# Fitting a nanobody to a DUF4085 family protein

A phenylalanine on one of the target's loops stood out at this site, with side chains from two nanobody loops gathered around it. The target was a DUF4085 family protein from Pseudomonadota, possibly a single domain of it, and the binder was a 125-residue nanobody. All the structures and binding effects here came from computation, not experiment.

Target sequence: MKYFTSEWWGSGCEGADGVFEKYQRYIDSVKDRLPKAALDFNANHTLHDSEVKLIVNDFQKREARLTFHGWDTAFEKKTCYRLTFSNVVLFEQCYPQADYFDTELGDLGYWEWEVVPEGIELRMLFVSSATFRLVFNDFSFKHEALQA

Starting nanobody: QVQLVESGGGSVQAGGSLRLSCAASGSGISSYALGWFRQAPGKEREGVAALFSGLGLTYYANSVKGRFTVSLDNAKNTVYLQMNSLKPEDTALYYCAANKRGSLKAVIEGVVDYWGQGTQVTVSA

Predicted complex (target, then binder):
């Protein structure tokens, strides 16, 4: 994480105005190089307070697929988000404990995009202090309302 | 430690408007998830509206949608509830609340780090 760090979040988000503003200035500077689906997702949807339910690595397709159960932007409807990352170069999962099967990952708090030489990087920070890092070349998503 | 102090309550006729203020002291609240709750006599406390300004996220209970607006003034360290088209059913003690981890889900469910003491809103027919 470069903007929304575990230290920043753990300190009660001190300097938060500076962090959100710095991140938004960066995104504005690179938005023409981000996938259209990433821009659409950021404008119309959120992963805030969501839970990751499924991770699929499809090595033959060089694809990663992540399923989140979260909310619409009005926090009224539970929403399933299915994210697809294409031509994956790297998928790194860092857990604060050695055995993530027995460890509660917690809600996703923040995610941040970056344009890198290898393509696009997405970093995720969970309330457990776990982090995910993906490097890929394209992004798509689907969403649907979860039934109660 | 953060202290939350509500103001702007009062009496108004149905169809009227009020703006509630919640001034925070002790720390900046721009990265907090912030909410308004209300409790009418003999009823359980209910969430009315919530805000996480950093990600541009807001929540409104169905009973207040289109009538109430939550906002944050970072410079004044103050969260507002603009209440329009008030109804007698809106009569309650209104509370400000905050979650310092920025969890909007937590505020909506009433899981908060800080509560205000409340301000009374009375709407007469």

Numbering runs sequentially along each chain rather than following an antibody scheme, and every mutation is in the nanobody. That phenylalanine was the target's F75, initially contacted by the binder's L57, Y59, L104 and I108. Elsewhere, CDR1 met the target's C13 and D17, CDR2 lay against F20, H48 and Y110, and CDR3 hydrogen-bonded to D49.

## F52H

The first variant, F52H in CDR2, was predicted to bind more tightly than the starting design. The phenylalanine had rested against the target's H48 and Y110. Histidine traded H48 for F20 and added a hydrogen bond to Y110. A ring that can both pack and hydrogen-bond plausibly suited a tyrosine neighbor. This became the current lead.

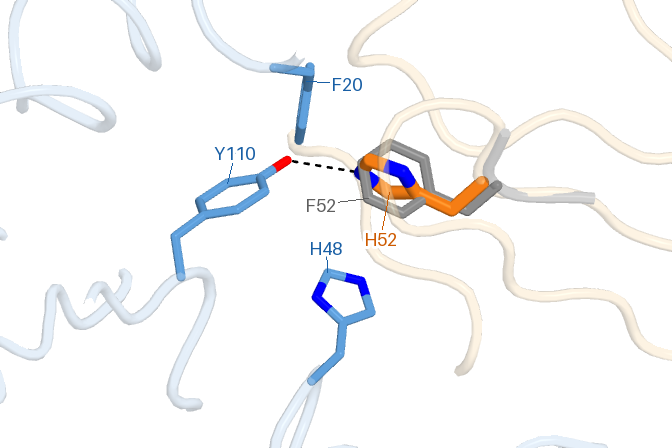
F52H beside the target's F20, H48 and Y110, with the old side chain gray, the new one orange and target residues blue. The close-ups each come from a single predicted structure, whose polar contacts are dashed; the text counts only contacts that most of the models share.

## G28T

G28T in CDR1 left predicted binding essentially unchanged. Glycine had grazed the target's G12, and threonine only brushed D17. The binder's S27 gained a hydrogen bond to the target's E14 without evident benefit, and the current lead stayed.

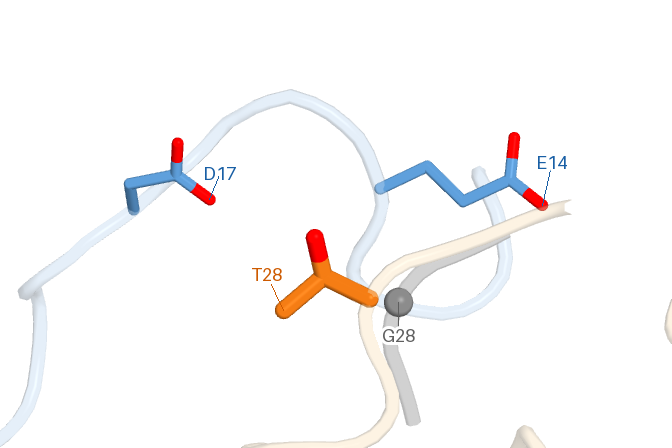
G28T with the target's E14 and D17.

## L55D and L57F

Pairing L55D with L57F in CDR2 gave a variant far inferior by the score. L55 had covered the target's F20, H48 and Y110, and L57 had covered T46, H48, T73 and F75. The mutant could not be placed reliably, so its contacts were unknown. Burying a charge among rings could be costly, as could crowding in a phenylalanine, but the two effects were not separated.

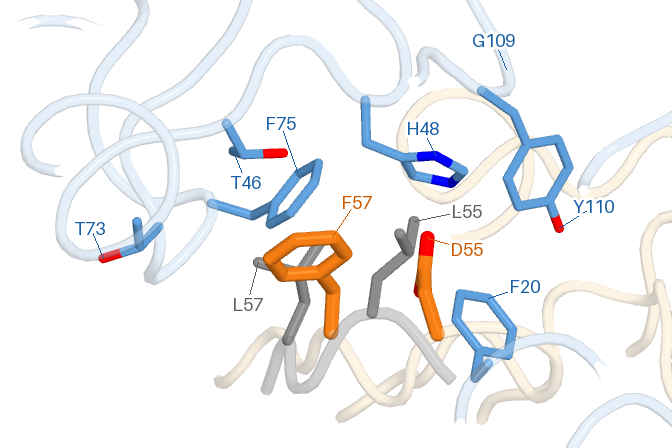
L55D and L57F with the target's F20, T46, H48, T73, F75 and Y110.

## L55Q and Y59L

L55Q with Y59L was expected to reduce affinity sharply. Glutamine kept the target's H48 and Y110 and hydrogen-bonded to the G109 backbone, but both it and the binder's H52 lost F20. Leucine at 59 still touched the target's F75, as tyrosine had. Uncovering the nonpolar F20 ring may have outweighed the new bond, though the smaller side chain at 59 could also have mattered.

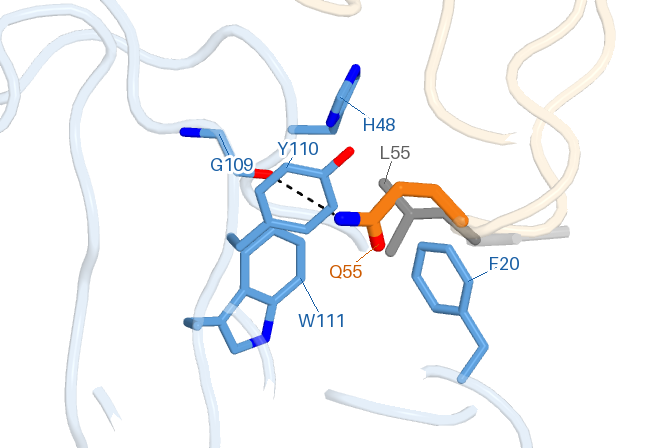
L55Q with the target's F20, H48, G109 and Y110.

## S103G

The CDR3 mutation S103G was predicted to weaken binding. Serine had hydrogen-bonded to the target's D49, whereas glycine made only glancing contact with H48 and D49. A small hydroxyl is a natural partner for aspartate, and removing it probably cost that bond while loosening the loop.

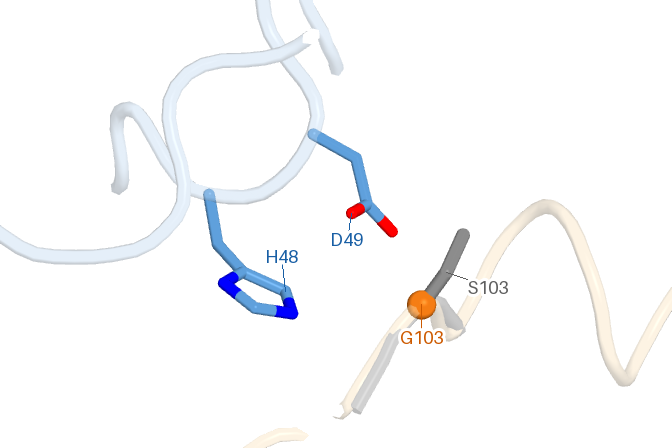
S103G with the target's H48 and D49.

## G28T and S31G

Combining G28T with S31G in CDR1 was expected to enhance affinity. In the current lead, S31 had leaned on the target's W8. Glycine instead sat lightly against C13, A16 and Y110, while T28 skimmed E14 and G15. The binder's S30 now packed against the target's D17 and hydrogen-bonded to its backbone.

Since G28T alone had been neutral, the gain likely came from S31G or the pairing, perhaps because glycine let the loop settle differently. Both mutations joined F52H in the current lead.

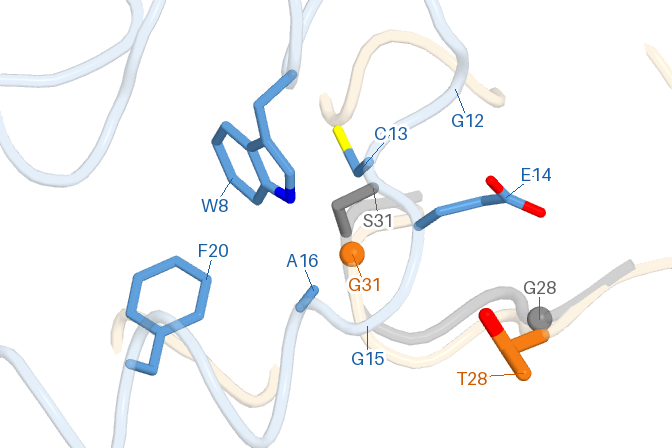
G28T and S31G with the target's W8, C13, E14, G15 and A16.

## G102L

With G102L in CDR3, the nanobody was predicted to bind worse. Leucine reached the target's W8, C13, F20 and Y110, and its backbone hydrogen bond shifted from H48 to Y110. The binder's K105 lost the target's W71, and framework residue N74 lost D17. The added bulk seemed to buy local packing by disturbing the fit elsewhere.

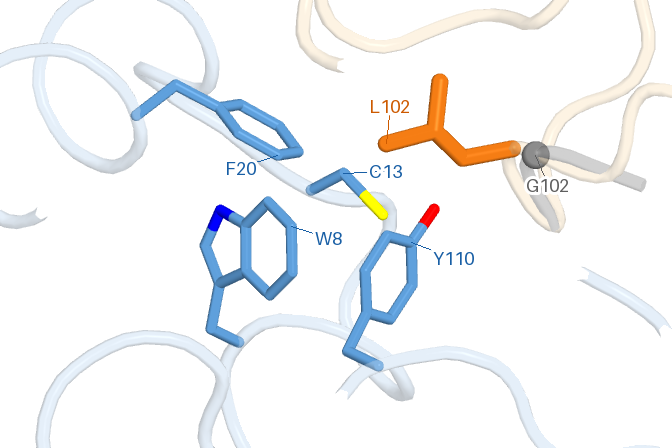
G102L with the target's W8, C13, F20 and Y110.

## Y32E and G54K

Y32E in CDR1 plus G54K in CDR2 was predicted to bind much more weakly. Tyrosine had only grazed the target's G12, and glutamate found no lasting partner. Where glycine had brushed the target's F20, lysine lay across A16, D17 and F20 and formed a salt bridge with D17. However, the binder's S30 lost D17 and H52 lost F20. Lysine may have displaced them, although losing the ring at 32 could also have unsettled CDR1.

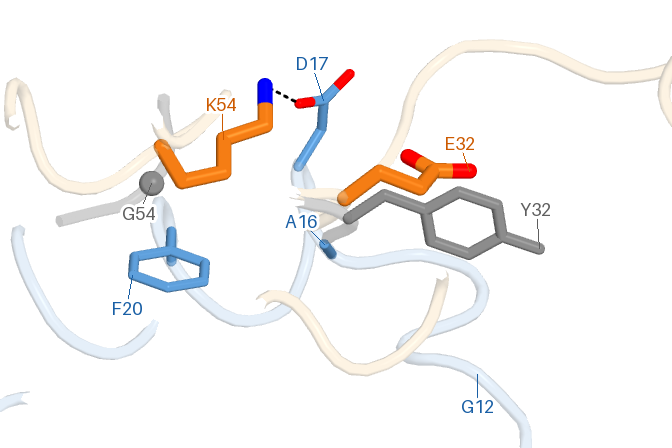
Y32E and G54K with the target's G12, A16, D17 and F20.

## L104S and I108L

Predicted affinity fell steeply with L104S and I108L in CDR3. Both positions still touched the target's F75, and 104 kept its backbone hydrogen bond to D49. The only contact lost was between the binder's K105 and the target's W71. Serine may have covered F75 too thinly, but the contacts did not explain so large a drop.

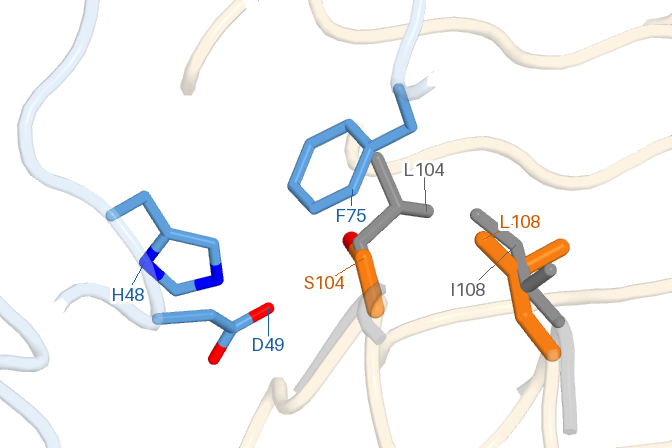
L104S and I108L with the target's H48, D49 and F75.

## G31K and S103L

The G31K and S103L variant was markedly inferior by the score. Lysine, replacing a glycine that scarcely touched the target, packed on C13 and hydrogen-bonded to its backbone. Meanwhile the binder's S30 lost the target's D17, and H52 lost its packing on Y110. Leucine at 103 exchanged serine's hydrogen bond with the target's D49 for contact with W9. Both positions may have been better served by small residues, though either mutation could have dominated.

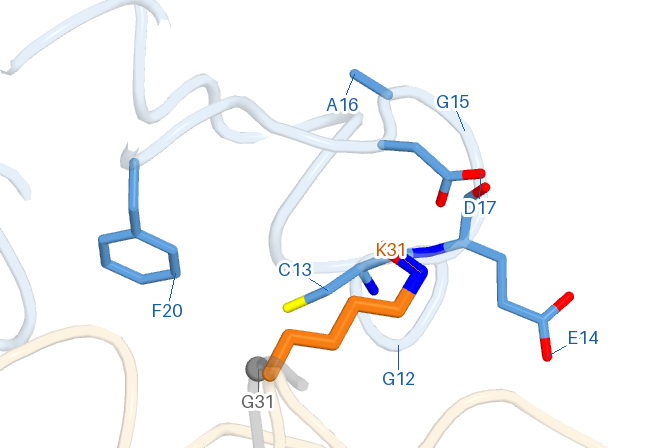
G31K with the target's C13, A16 and D17.

## L57E and Y59N

Together, L57E and Y59N were predicted to bind far worse. Glutamate hydrogen-bonded to the target's T46 and still touched F75, but gave up leucine's contacts with H48 and T73. Asparagine replaced tyrosine's packing on F75 with hydrogen bonds to the backbone of the target's A74 and F75. The binder's S30 and N74 also lost the target's D17. Polar bonds were apparently a poor substitute for nonpolar cover here.

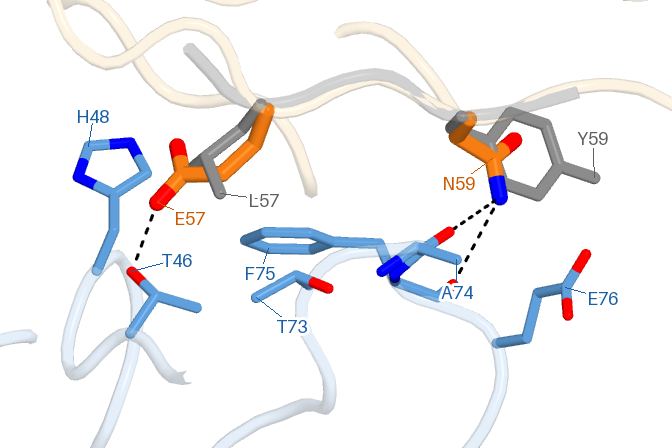
L57E and Y59N with the target's T46, H48, T73, A74 and F75.

## S30G and H52F

S30G, combined with the reversion H52F, scored about level with the current lead, which was retained. Glycine lost serine's hold on the target's D17 and merely brushed A16. Phenylalanine packed on F20, H48 and Y110 without histidine's hydrogen bond, and the binder's S103 lost its bond to the target's D49. The contacts did not explain the tie, which suggested that these bonds were not indispensable in every setting.

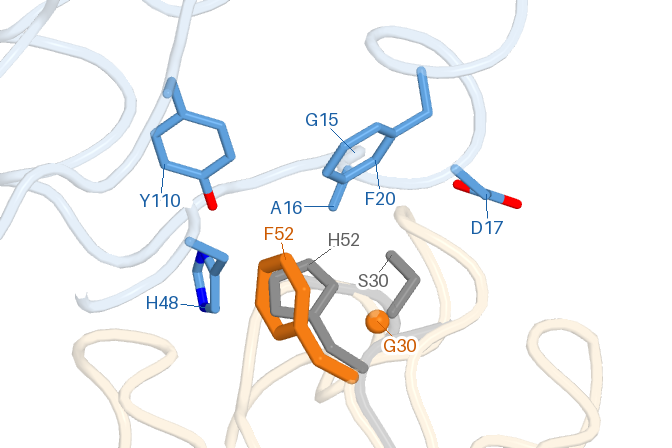
S30G and H52F with the target's A16, D17, F20, H48 and Y110.

## L104Q and I108M

L104Q with I108M made no appreciable difference to predicted affinity, so the current lead stood. Both new side chains packed on the target's F75, and the backbone bond from 104 to D49 survived. Glutamine and methionine are long and flexible, and may have preserved coverage that the serine and leucine pair could not.

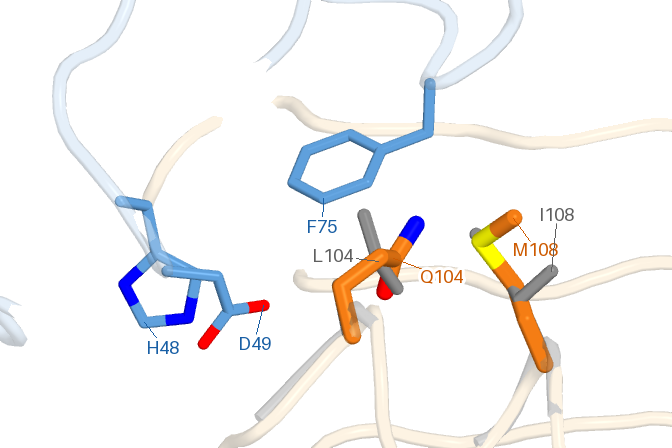
L104Q and I108M with the target's H48, D49 and F75.

## G54Y

G54Y in CDR2 was expected to reduce affinity. Unlike glycine, tyrosine spread over the target's A16, D17 and F20, and it hydrogen-bonded to the D17 backbone. As in the lysine variant, the binder's S30 lost D17 and H52 lost F20. Here the mutation stood alone, strengthening the inference that a large side chain at 54 competes with its neighbors.

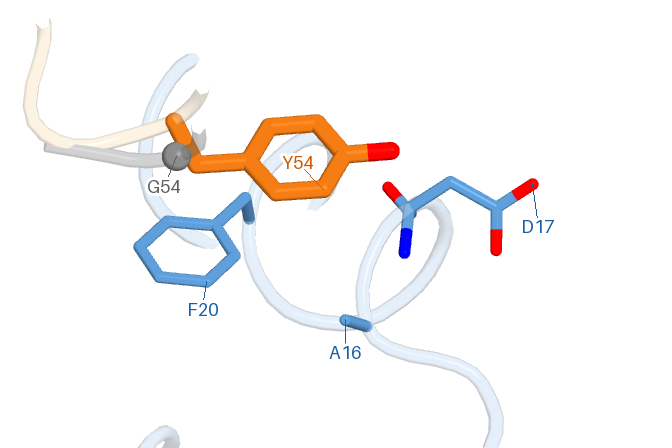
G54Y with the target's A16, D17 and F20.

## H52K and L57M

H52K and L57M yielded a variant predicted to bind far more weakly. Lysine kept the packing and hydrogen bond with the target's Y110 but swapped F20 for H48. Methionine retained leucine's partners except T73, and the binder's L55 lost the target's F20 and Y110. A ring at 52 may have helped organize this aromatic patch, though methionine's contribution was not isolated.

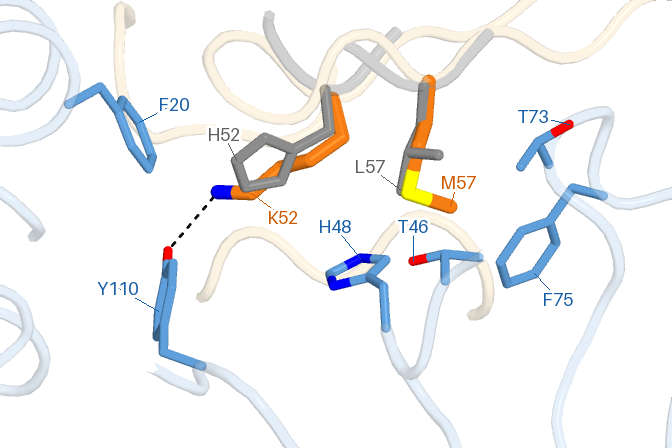
H52K and L57M with the target's F20, T46, H48, T73, F75 and Y110.

## What this target wants

The best design overall carried G28T, S31G and F52H. It was predicted to bind better than the starting nanobody, with a confidently modelled interface.

Final nanobody: QVQLVESGGGSVQAGGSLRLSCAASGSTISGYALGWFRQAPGKEREGVAALHSGLGLTYYANSVKGRFTVSLDNAKNTVYLQMNSLKPEDTALYYCAANKRGSLKAVIEGVVDYWGQGTQVTVSA

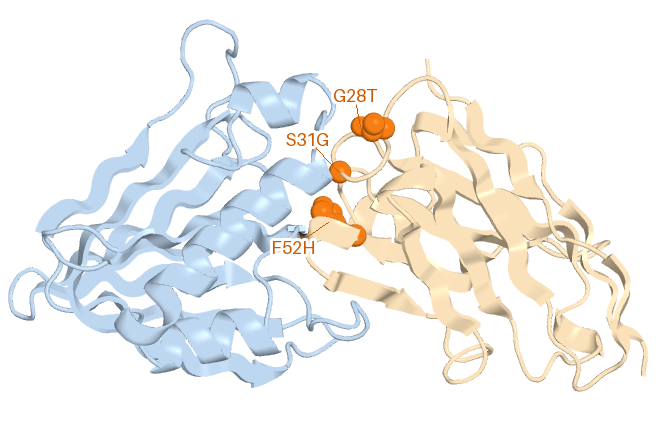
The final complex, with the target pale blue, the binder pale orange and the side chains that differ from the start as orange spheres.

The predictions favored nonpolar cover on two aromatic patches. Against the target's F20, H48 and Y110, they preferred leucine at binder position 55 and a ring at 52, with histidine ahead of phenylalanine when compared alone. Around the target's F75, they favored L57, Y59 and sizeable side chains at 104 and 108, where leucine with isoleucine and glutamine with methionine fared alike.

For the target's D49, they favored the small hydroxyl of the binder's S103, alongside backbone hydrogen bonds from L104 and K105. The binder's K105 and K65 also formed salt bridges with the target's D107 and E76, respectively, though neither lysine was mutated.

Glycine was favored at binder positions 31, 54 and 102, where larger residues made contacts of their own but seemed to disturb others. The predictions argued against adding bulk there, and against trading the packing at 55, 57 and 59 for charges or hydrogen bonds, although that last evidence came entirely from paired mutations.